# Building a binder for a bacterial esterase, mutation by mutation

The target is an esterase from Limosilactobacillus, and the sequence shown may be one domain of it. The site poses a mixed problem. Aromatic and greasy side chains sit close to small polar ones, with acidic residues at the edges. A binder has to bury nonpolar surface here without wasting the chance to pair charges.

Everything below, structures and outcomes alike, comes from computation; nothing has been measured at the bench.

Target sequence: MQVGYLIHGTSTRDDDWFPWLEASLKPQVNLERLWLPQPFDPDPLEWERAMEEQMNPVAGTLLVAHSLGCLATLRYIEQNTVKDLRLVLVGAFDQPLPAYPQLEAFCQPPLDYAQIKTKVSAATIITARDDYIAPADLAVQVAQRLAAKLIELSTGGHFLTSDGYQQFPLVKAECLKLID

Starting binder, a 75-residue minibinder: GRSVSYDEDTGILTVNGQEFKVSYVLFVPQPAYADEEFDYEDDDYSLVVFTTEDGKPKIVRFDEDGNAIVEPLYF

The two are predicted to dock like this:
Amino acid sequence: MQVGYLIHGTSTRDDDWFPWLEASLKPQVNLERLWLPQPFDPDPLEWERAMEEQMNPVAGTLLVAHSLGCLATLRYIEQNTVKDLRLVLVGAFDQPLPAYPQLEAFCQPPLDYAQIKTKVSAATIITARDDYIAPADLAVQVAQRLAAKLIELSTGGHFLTSDGYQQFPLVKAECLKLID
Amino acid sequence: GRSVSYDEDTGILTVNGQEFKVSYVLFVPQPAYADEEFDYEDDDYSLVVFTTEDGKPKIVRFDEDGNAIVEPLYF
């Protein structure tokens, strides 16, 4: 059974499609859901420390992230030497969000994508054109910077429970493709 | 039934008579009115995202009876 990690955003590890994905990937992947501190008032240094304490990726490890979790995951990859990582990023952004200016601290300093790309062997970015939190163009830019596969849905919002996402079969399918 | 109004000149969003001074507001269009040329002030939106002047993100959702509900925005 392969080990993977799920990195939530300004939500909890128990929200949205996160528990469903963990259960649904068994027995192919043991997806460990991170517990990031103070997720409703997040701090980049506290999150960096938490990710270092909770993750021990190896070559071939699957990383799945949502929203702010995507940015935190890219920062983690930038700061670590593990290679051959496989990413599925949902609702990604690497620039400040207008509705939540306090998240700008996570965007600094700008990510070094040339370095990140040396560590990532495959990546899929999933966004929706109607995302009202993280405009889809931000995810398109992340996909371009990563040279990642982009899946741009016409609808999906920000892929929250309130957007209808307690399950997310597309994310599961992409995860399974990347570990084949 | 919707009790939401926004005064661009004062930056005050009013929801069910409660006033919020906002630094950011977005009226998210309803799918049926997602085409260009609709007027957000005519209730052609499905939800409202806003940020209070202290930087707190919030959302206005509507229940099945059309009542506006203000919640913290988590994502």

On the target, Phe40, Tyr100, Tyr132, Ile133 and Leu160 supply much of the nonpolar surface, Thr10, Ser11 and Ser162 offer polar groups, and Asp15 and Asp163 carry negative charge. The starting binder reaches them with strands 4 to 6, the loop around residue 57 and its C-terminal tail, residues 73 to 75. Each trial changes the running best, which at first is this starting design.

## Trial 1: Leu47Ala, Leu73Ile, Phe75Arg

Q: What happens when strand 5 loses a large side chain at Leu47Ala, while the tail takes Leu73Ile and Phe75Arg?

A: The trio is superior by the score and becomes the running best. Leu47 packed on target Tyr132, and Ala47 has no steady contact. Ile73 keeps Ile133 and adds Tyr132. Phe75 lay against a broad patch including Tyr100 and Leu160, with backbone hydrogen bonds to Thr10 and Ser67; Arg75 packs on Phe40 instead. The whole pose shifts, and binder Leu26 now meets Tyr132, so the contacts don't show which mutation helps.

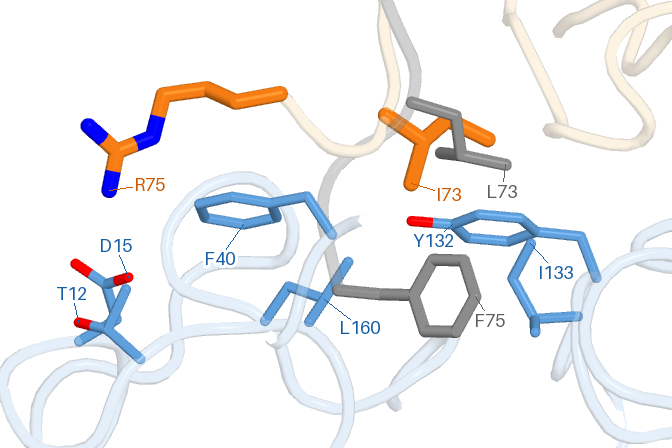
Phe75Arg and Leu73Ile, with the old side chains in gray, the new ones in orange and target residues in blue, among them Asp15, Phe40, Tyr132 and Ile133. Dashes in these pictures mark polar contacts in a single prediction; a bond that most other predictions lack is treated as absent in the text.

## Trial 2: Val49Ile, Pro57Leu

Q: Can strand 5 and the neighboring loop take slightly bulkier nonpolar residues, Val49Ile and Pro57Leu?

A: The pair is predicted to be strongly damaging, and the running best stays. There, Val49 packs on Tyr132, while Pro57 touches Ala99, Tyr100 and Ile133. The variant has no reliable modelled pose, so its own contacts are unknown. Both newcomers are still nonpolar, which suggests that greasiness alone isn't enough at these positions.

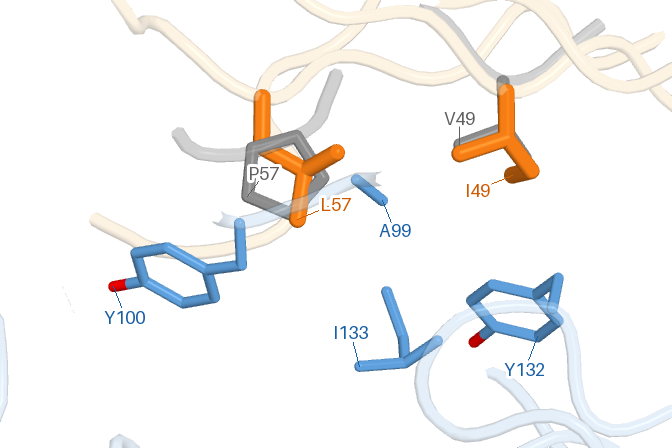
Pro57Leu and Val49Ile near target Ala99, Tyr100, Tyr132 and Ile133.

## Trial 3: Pro57Val, Arg75Gly

Q: What if the loop takes Pro57Val and the tail gives up its last side chain through Arg75Gly?

A: Predicted affinity is far lower, so neither mutation is kept. Val57 holds on to Ala99 and Tyr100 but loses Ile133. Gly75 gives up Phe40 and gains backbone hydrogen bonds to Thr10 and His66. Those new bonds apparently don't make up for what is lost, though the two mutations can't be separated.

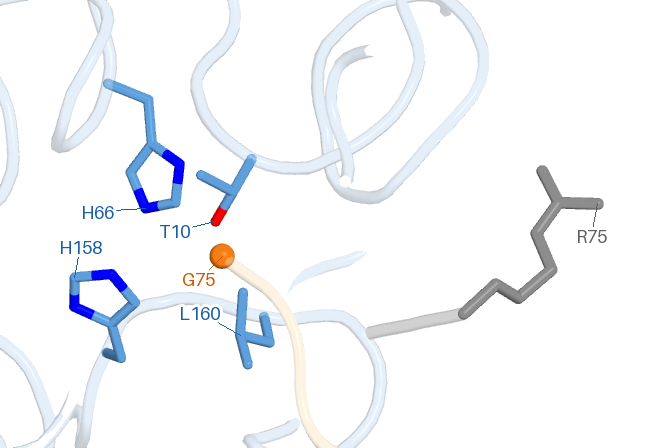
Arg75Gly near target Thr10, His66, His158 and Leu160.

## Trial 4: Val49Thr, Tyr74His, Arg75Phe

Q: How does the design respond to Val49Thr in strand 5 with Tyr74His and Arg75Phe in the tail?

A: It is far inferior by the score, and the running best is unchanged. Tyr74 had packed on Thr10, Tyr100 and Leu160 and hydrogen-bonded to His158; Val49 and Arg75 had met Tyr132 and Phe40. No trustworthy placement exists for the replacements. One plausible factor is that Thr49 is more polar than Val49 beside an aromatic ring.

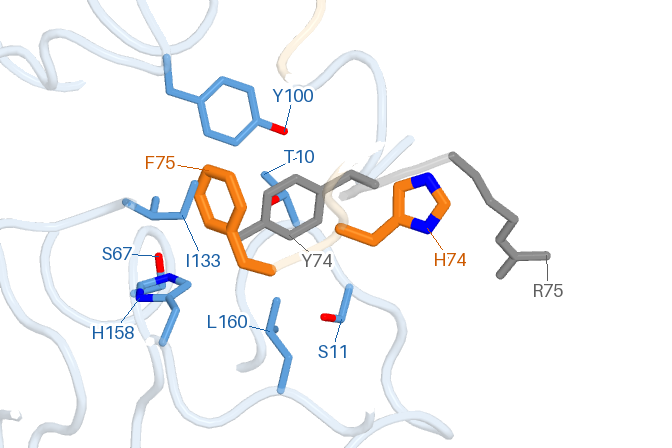
Arg75Phe and Tyr74His near target Thr10, Tyr100, Ile133, His158 and Leu160.

## Trial 5: Lys56Asp, Arg61Lys

Q: Does charge matter in the loop and strand 6, where Lys56Asp reverses it and Arg61Lys preserves it?

A: The modelled interaction gets much weaker, and both mutations are dropped. Lys56 hydrogen-bonds to the backbone of Phe40 and packs on Gln102, while Arg61 forms a salt bridge with Asp163. The variant's pose is too uncertain to read. The charge reversal at 56 is a likely contributor, but the result can't be assigned to it.

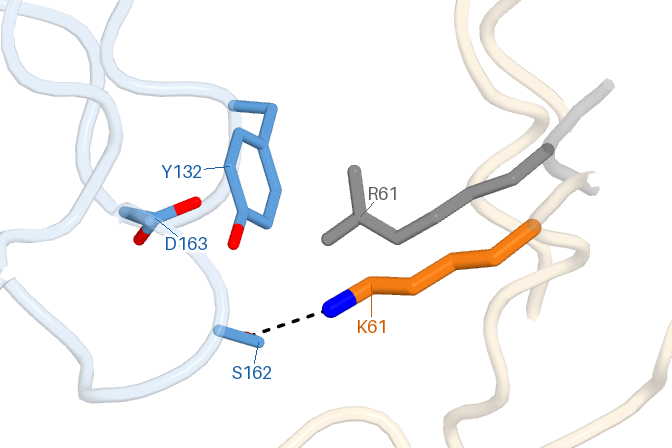
Arg61Lys near target Tyr132, Ser162 and Asp163.

## Trial 6: Gly55Lys, Tyr74Trp

Q: What do two larger side chains do, Gly55Lys in the loop and Tyr74Trp in the tail?

A: Predicted affinity is higher, and both are carried forward in a new running best. Lys55 keeps the backbone hydrogen bond with Gln102 that Gly55 made, and adds packing on Pro101 and Gln102. Trp74 retains Tyr74's packing on Thr10, Tyr100 and Leu160 and extends it to Ser11, Phe40, Ile133 and His158. It swaps the hydrogen bond to His158 for one to Ser11. The larger aromatic surface probably suits this nonpolar pocket, though Lys55 may share the credit.

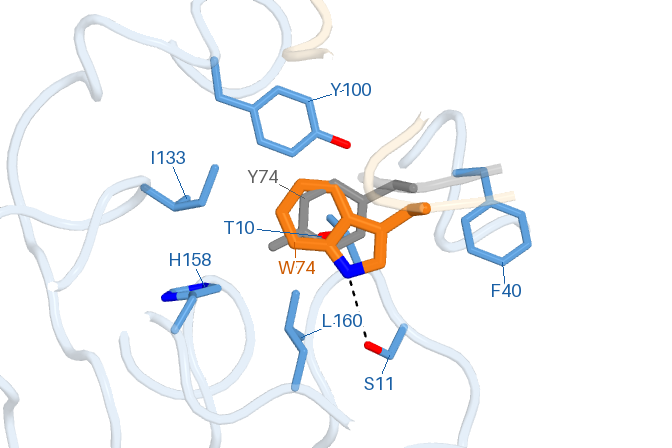
Tyr74Trp near target Ser11, Phe40, Tyr100, Ile133 and Leu160.

## Trial 7: Pro57Asp, Arg61Glu, Trp74Tyr

Q: Can the design absorb two acids, Pro57Asp and Arg61Glu, along with a return to tyrosine at Trp74Tyr?

A: This is predicted to be severely damaging, and the running best holds. Pro57 sits on Ala99, Tyr100 and Ile133, Arg61 now hydrogen-bonds to Ser162, and Trp74 covers its wide patch. The model can't place the new side chains with confidence. An acid at 57 would put charge against mostly nonpolar contacts, a reasonable suspect among three.

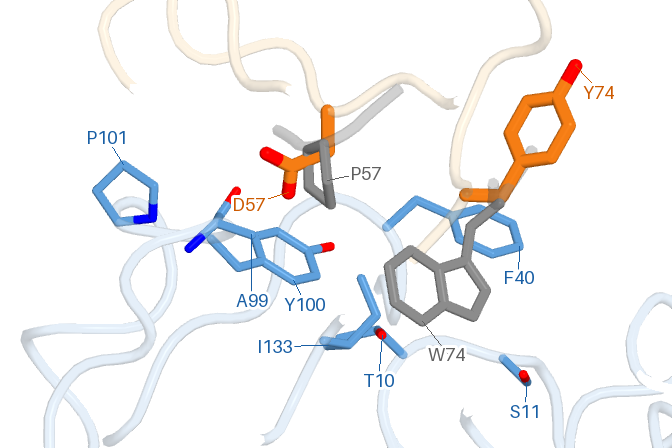
Trp74Tyr and Pro57Asp near target Phe40, Ala99, Tyr100 and Ile133.

## Trial 8: Tyr24Ala, Val49His

Q: What follows from trimming strand 4 with Tyr24Ala and placing a polar ring in strand 5 with Val49His?

A: The variant is inferior by a wide margin, and neither change survives. Tyr24 packs on Pro98 and Ala99, and Val49 on Tyr132. The new pose is unreliable, but alanine has far less surface to offer than tyrosine, which may be part of the loss.

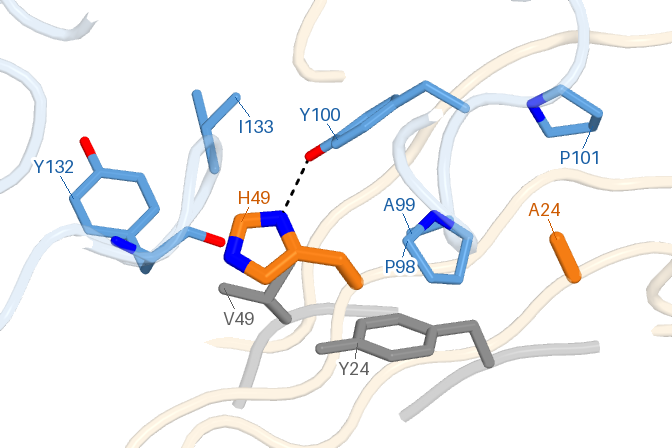
Val49His and Tyr24Ala near target Pro98, Ala99 and Tyr132.

## Trial 9: Tyr24Phe, Lys55Met, Lys56Asn

Q: Are the two loop lysines replaceable by uncharged residues, Lys55Met and Lys56Asn, with Tyr24Phe in strand 4?

A: Predicted affinity drops sharply, and the running best remains. Lys55 lies on Pro101 and Gln102; Lys56 hydrogen-bonds to the backbone of Phe40 and packs on Tyr100 and Gln102. The variant's contacts can't be read. Two positive charges disappear together, a possible cost, but Tyr24Phe is an equal unknown.

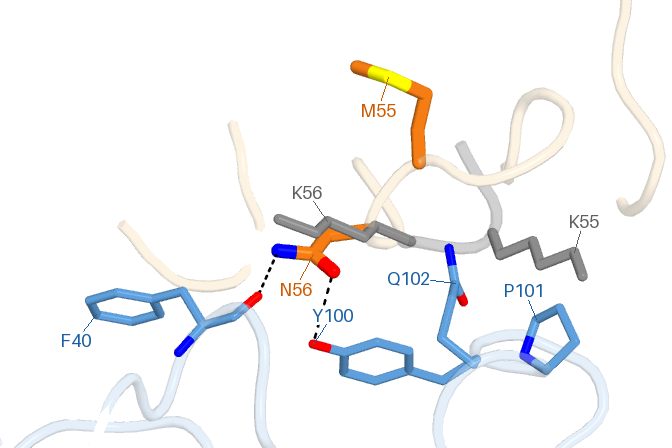
Lys55Met and Lys56Asn near target Phe40, Tyr100, Pro101 and Gln102.

## Trial 10: Lys56Asp, Arg75Gly

Q: What if the design swaps a loop lysine for an acid, Lys56Asp, and loses its terminal side chain, Arg75Gly?

A: The modelled interaction is far weaker, so the running best stands. This time the contacts are visible. Asp56 has no steady partner, losing Phe40, Tyr100 and Gln102. Gly75 only grazes Phe40 and drops the salt bridge that Arg75 makes with Asp15. Arg61 gains a hydrogen bond to Tyr132, yet Lys55 loses its contacts with Gln102. The missing charge pair likely contributes.

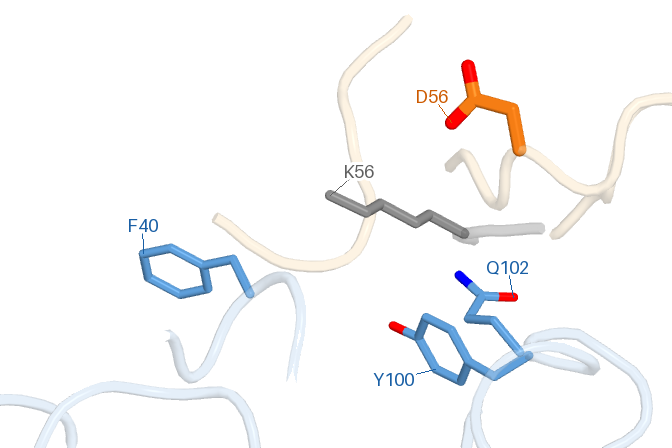
Lys56Asp near target Phe40, Tyr100 and Gln102.

## Trial 11: Tyr24Arg, Pro57Tyr, Arg75Leu

Q: How does the interface take a charge in strand 4, Tyr24Arg, a ring in the loop, Pro57Tyr, and a greasy tail end, Arg75Leu?

A: It is predicted to be very damaging, and all three are discarded. They replace Tyr24's packing on Pro98 and Ala99, Pro57's contacts with Ala99, Tyr100 and Ile133, and Arg75's link to Asp15. Their own contacts remain unresolved. Leucine can't form a salt bridge, which may explain some of the drop.

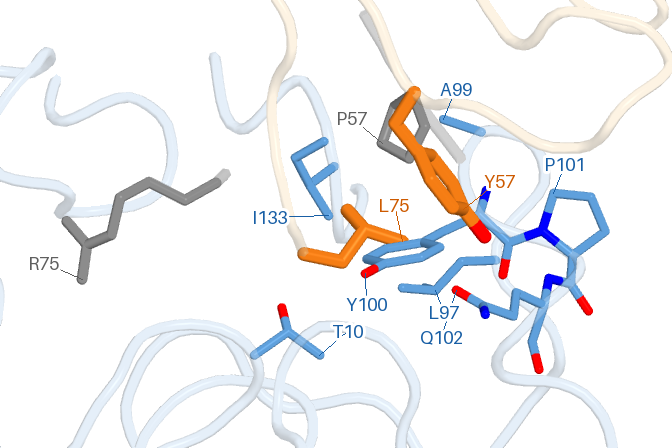
Arg75Leu and Pro57Tyr near target Ala99, Tyr100 and Ile133.

## Trial 12: Pro57His, Arg75Pro

Q: Would Pro57His in the loop and Arg75Pro at the tail be any easier to accommodate?

A: By the score the pair is far inferior, leaving the running best in place. Pro57 had its three-residue contact with Ala99, Tyr100 and Ile133, and Arg75 its salt bridge with Asp15 and packing on Phe40. No dependable pose shows what replaces them, but proline, being uncharged, cannot restore the salt bridge.

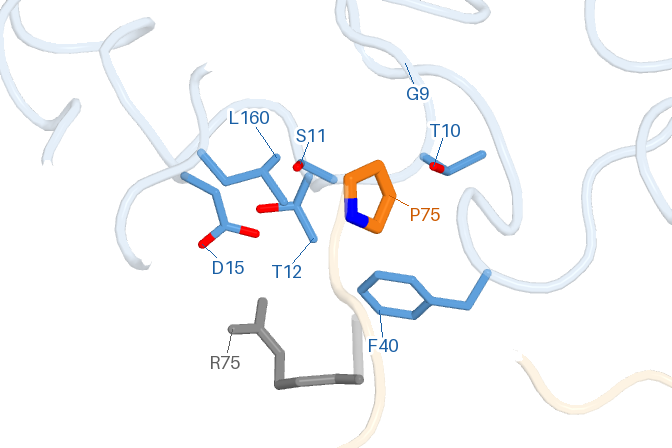
Arg75Pro near target Thr10, Asp15, Phe40 and Leu160.

## Trial 13: Lys55Gln, Pro57Arg

Q: Does it help to move the positive charge along the loop, with Lys55Gln and Pro57Arg?

A: Predicted affinity is much lower, and the loop keeps its existing sequence. Lys55 touches Pro101 and Gln102, and Pro57 touches Ala99, Tyr100 and Ile133. The model gives no secure view of the variant. Charge at 57 may fit poorly against those largely nonpolar neighbors.

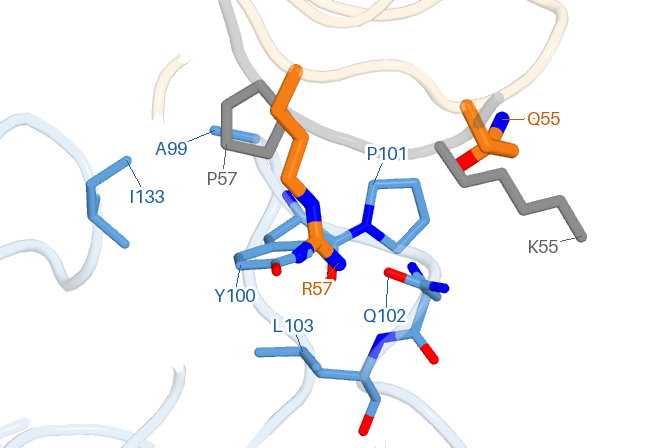
Pro57Arg and Lys55Gln near target Ala99, Tyr100, Pro101, Gln102 and Ile133.

## Trial 14: Arg61Leu, Arg75Val

Q: Can two arginines give way to nonpolar residues, Arg61Leu in strand 6 and Arg75Val in the tail?

A: The modelled interaction weakens greatly, and both arginines stay. Arg61 hydrogen-bonds to Ser162, and Arg75 pairs with Asp15. Although the variant's pose is unclear, neither leucine nor valine has a side chain able to make such polar contacts, a likely reason for the loss.

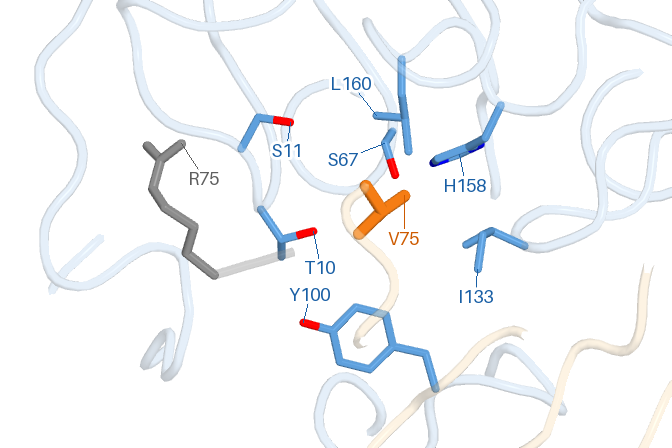
Arg75Val near target Thr10, Ser11, Tyr100 and Leu160.

## Trial 15: Tyr24His, Ile73Leu, Trp74His

Q: What becomes of the design with Tyr24His in strand 4 and Ile73Leu and Trp74His in the tail?

A: The set is predicted to be heavily damaging and goes no further. Ile73 packs on Tyr132, Tyr24 on Pro98 and Ala99, and Trp74 on a patch from Thr10 to Leu160. The replacements have no firm placement. Histidine is smaller and more polar than tryptophan, so reduced nonpolar burial at 74 is a fair guess.

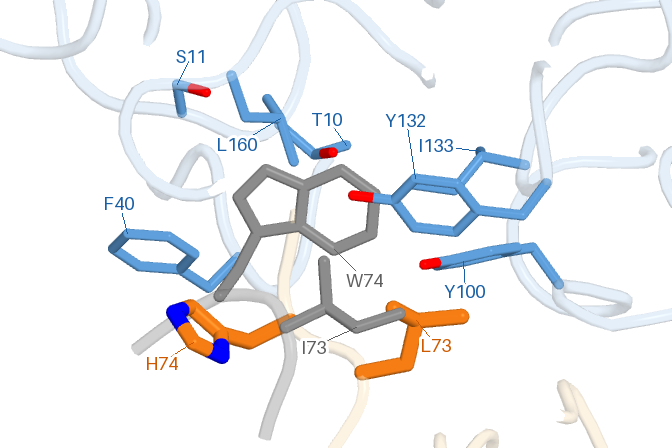
Trp74His and Ile73Leu near target Phe40, Tyr100, Tyr132, Ile133 and Leu160.

## Trial 16: Tyr24Phe, Lys55Asn, Trp74Arg

Q: Could the tail use a charge in place of its large ring, Trp74Arg, alongside Tyr24Phe and Lys55Asn?

A: It is far inferior by the score, and the running best is untouched. Trp74 packs on Phe40, Tyr100, Ile133 and Leu160 and hydrogen-bonds to Ser11; Lys55 covers Pro101 and Gln102. The variant's arrangement is uncertain. Arginine lacks an aromatic ring, which probably matters in this setting.

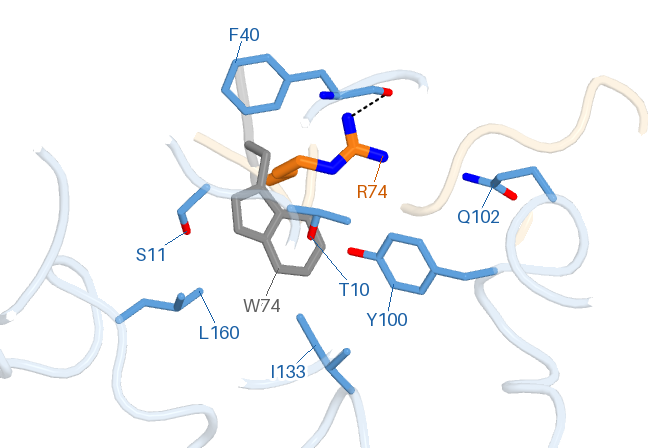
Trp74Arg near target Ser11, Phe40, Tyr100, Ile133 and Leu160.

## Trial 17: Tyr24Phe, Lys56Glu, Trp74Tyr

Q: And if two aromatic residues change conservatively, Tyr24Phe and Trp74Tyr, while Lys56Glu reverses a loop charge?

A: Predicted affinity falls steeply, and nothing is carried forward. Lys56 holds the backbone of Phe40 and packs on Tyr100 and Gln102, while Trp74 spans its broad patch. With no credible pose to inspect, the contacts can't divide the blame. The reversed charge at 56 is one candidate.

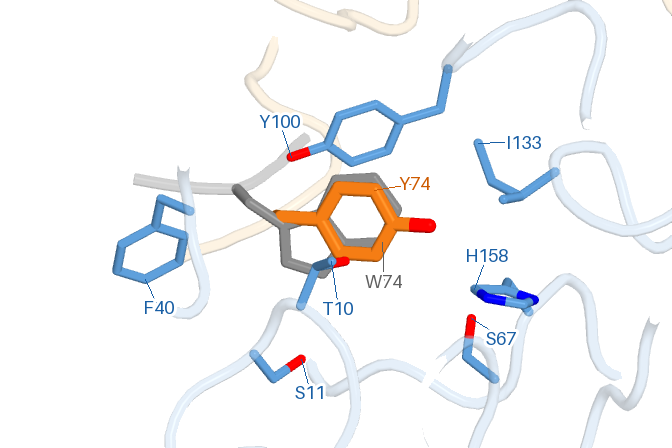
Trp74Tyr near target Thr10, Ser11, Phe40, Tyr100, Ile133 and His158.

## The best design

The overall best is the design from trial 6, carrying Leu47Ala, Gly55Lys, Leu73Ile, Tyr74Trp and Phe75Arg. It is far superior to the starting design by the score, with a confidently modelled interface.

Final sequence: GRSVSYDEDTGILTVNGQEFKVSYVLFVPQPAYADEEFDYEDDDYSAVVFTTEDKKPKIVRFDEDGNAIVEPIWR

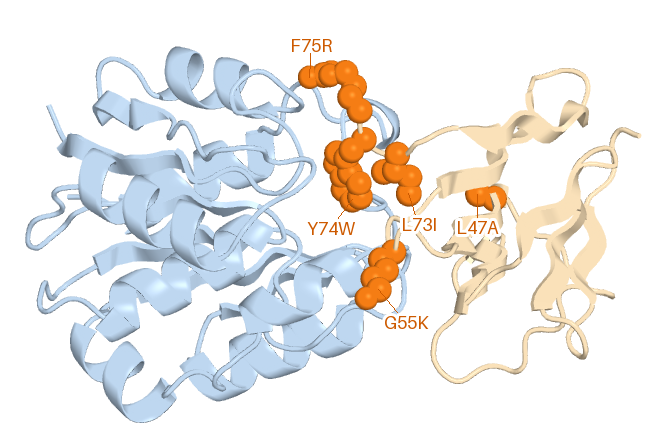
The whole final complex, with the target in pale blue, the binder in pale orange and the side chains that differ from the start as orange spheres.

## What this target wants from a binder

The predictions favor a large aromatic residue at 74, where tryptophan spans Phe40, Tyr100, Ile133 and Leu160. Tyrosine served earlier, but every set that replaced the tryptophan fared far worse. At 75 they favor arginine, which can pair with Asp15; glycine, proline and nonpolar residues all appeared in losing sets.

In the loop, the predictions favor lysine at 55 and 56 and proline at 57. Avoid acids at 56, and be wary of any substitution at 57, since nonpolar, aromatic and charged versions all came with large losses. Arginine at 61 looks worth keeping for its polar contacts with Ser162.

On the strands, tyrosine at 24 and valine at 49 are the safe choices, and isoleucine at 73 adds nonpolar contact with Tyr132. Position 47 seems to need no large side chain.

All of these lessons carry the same doubt: every trial combined mutations, so no single one has been tested alone.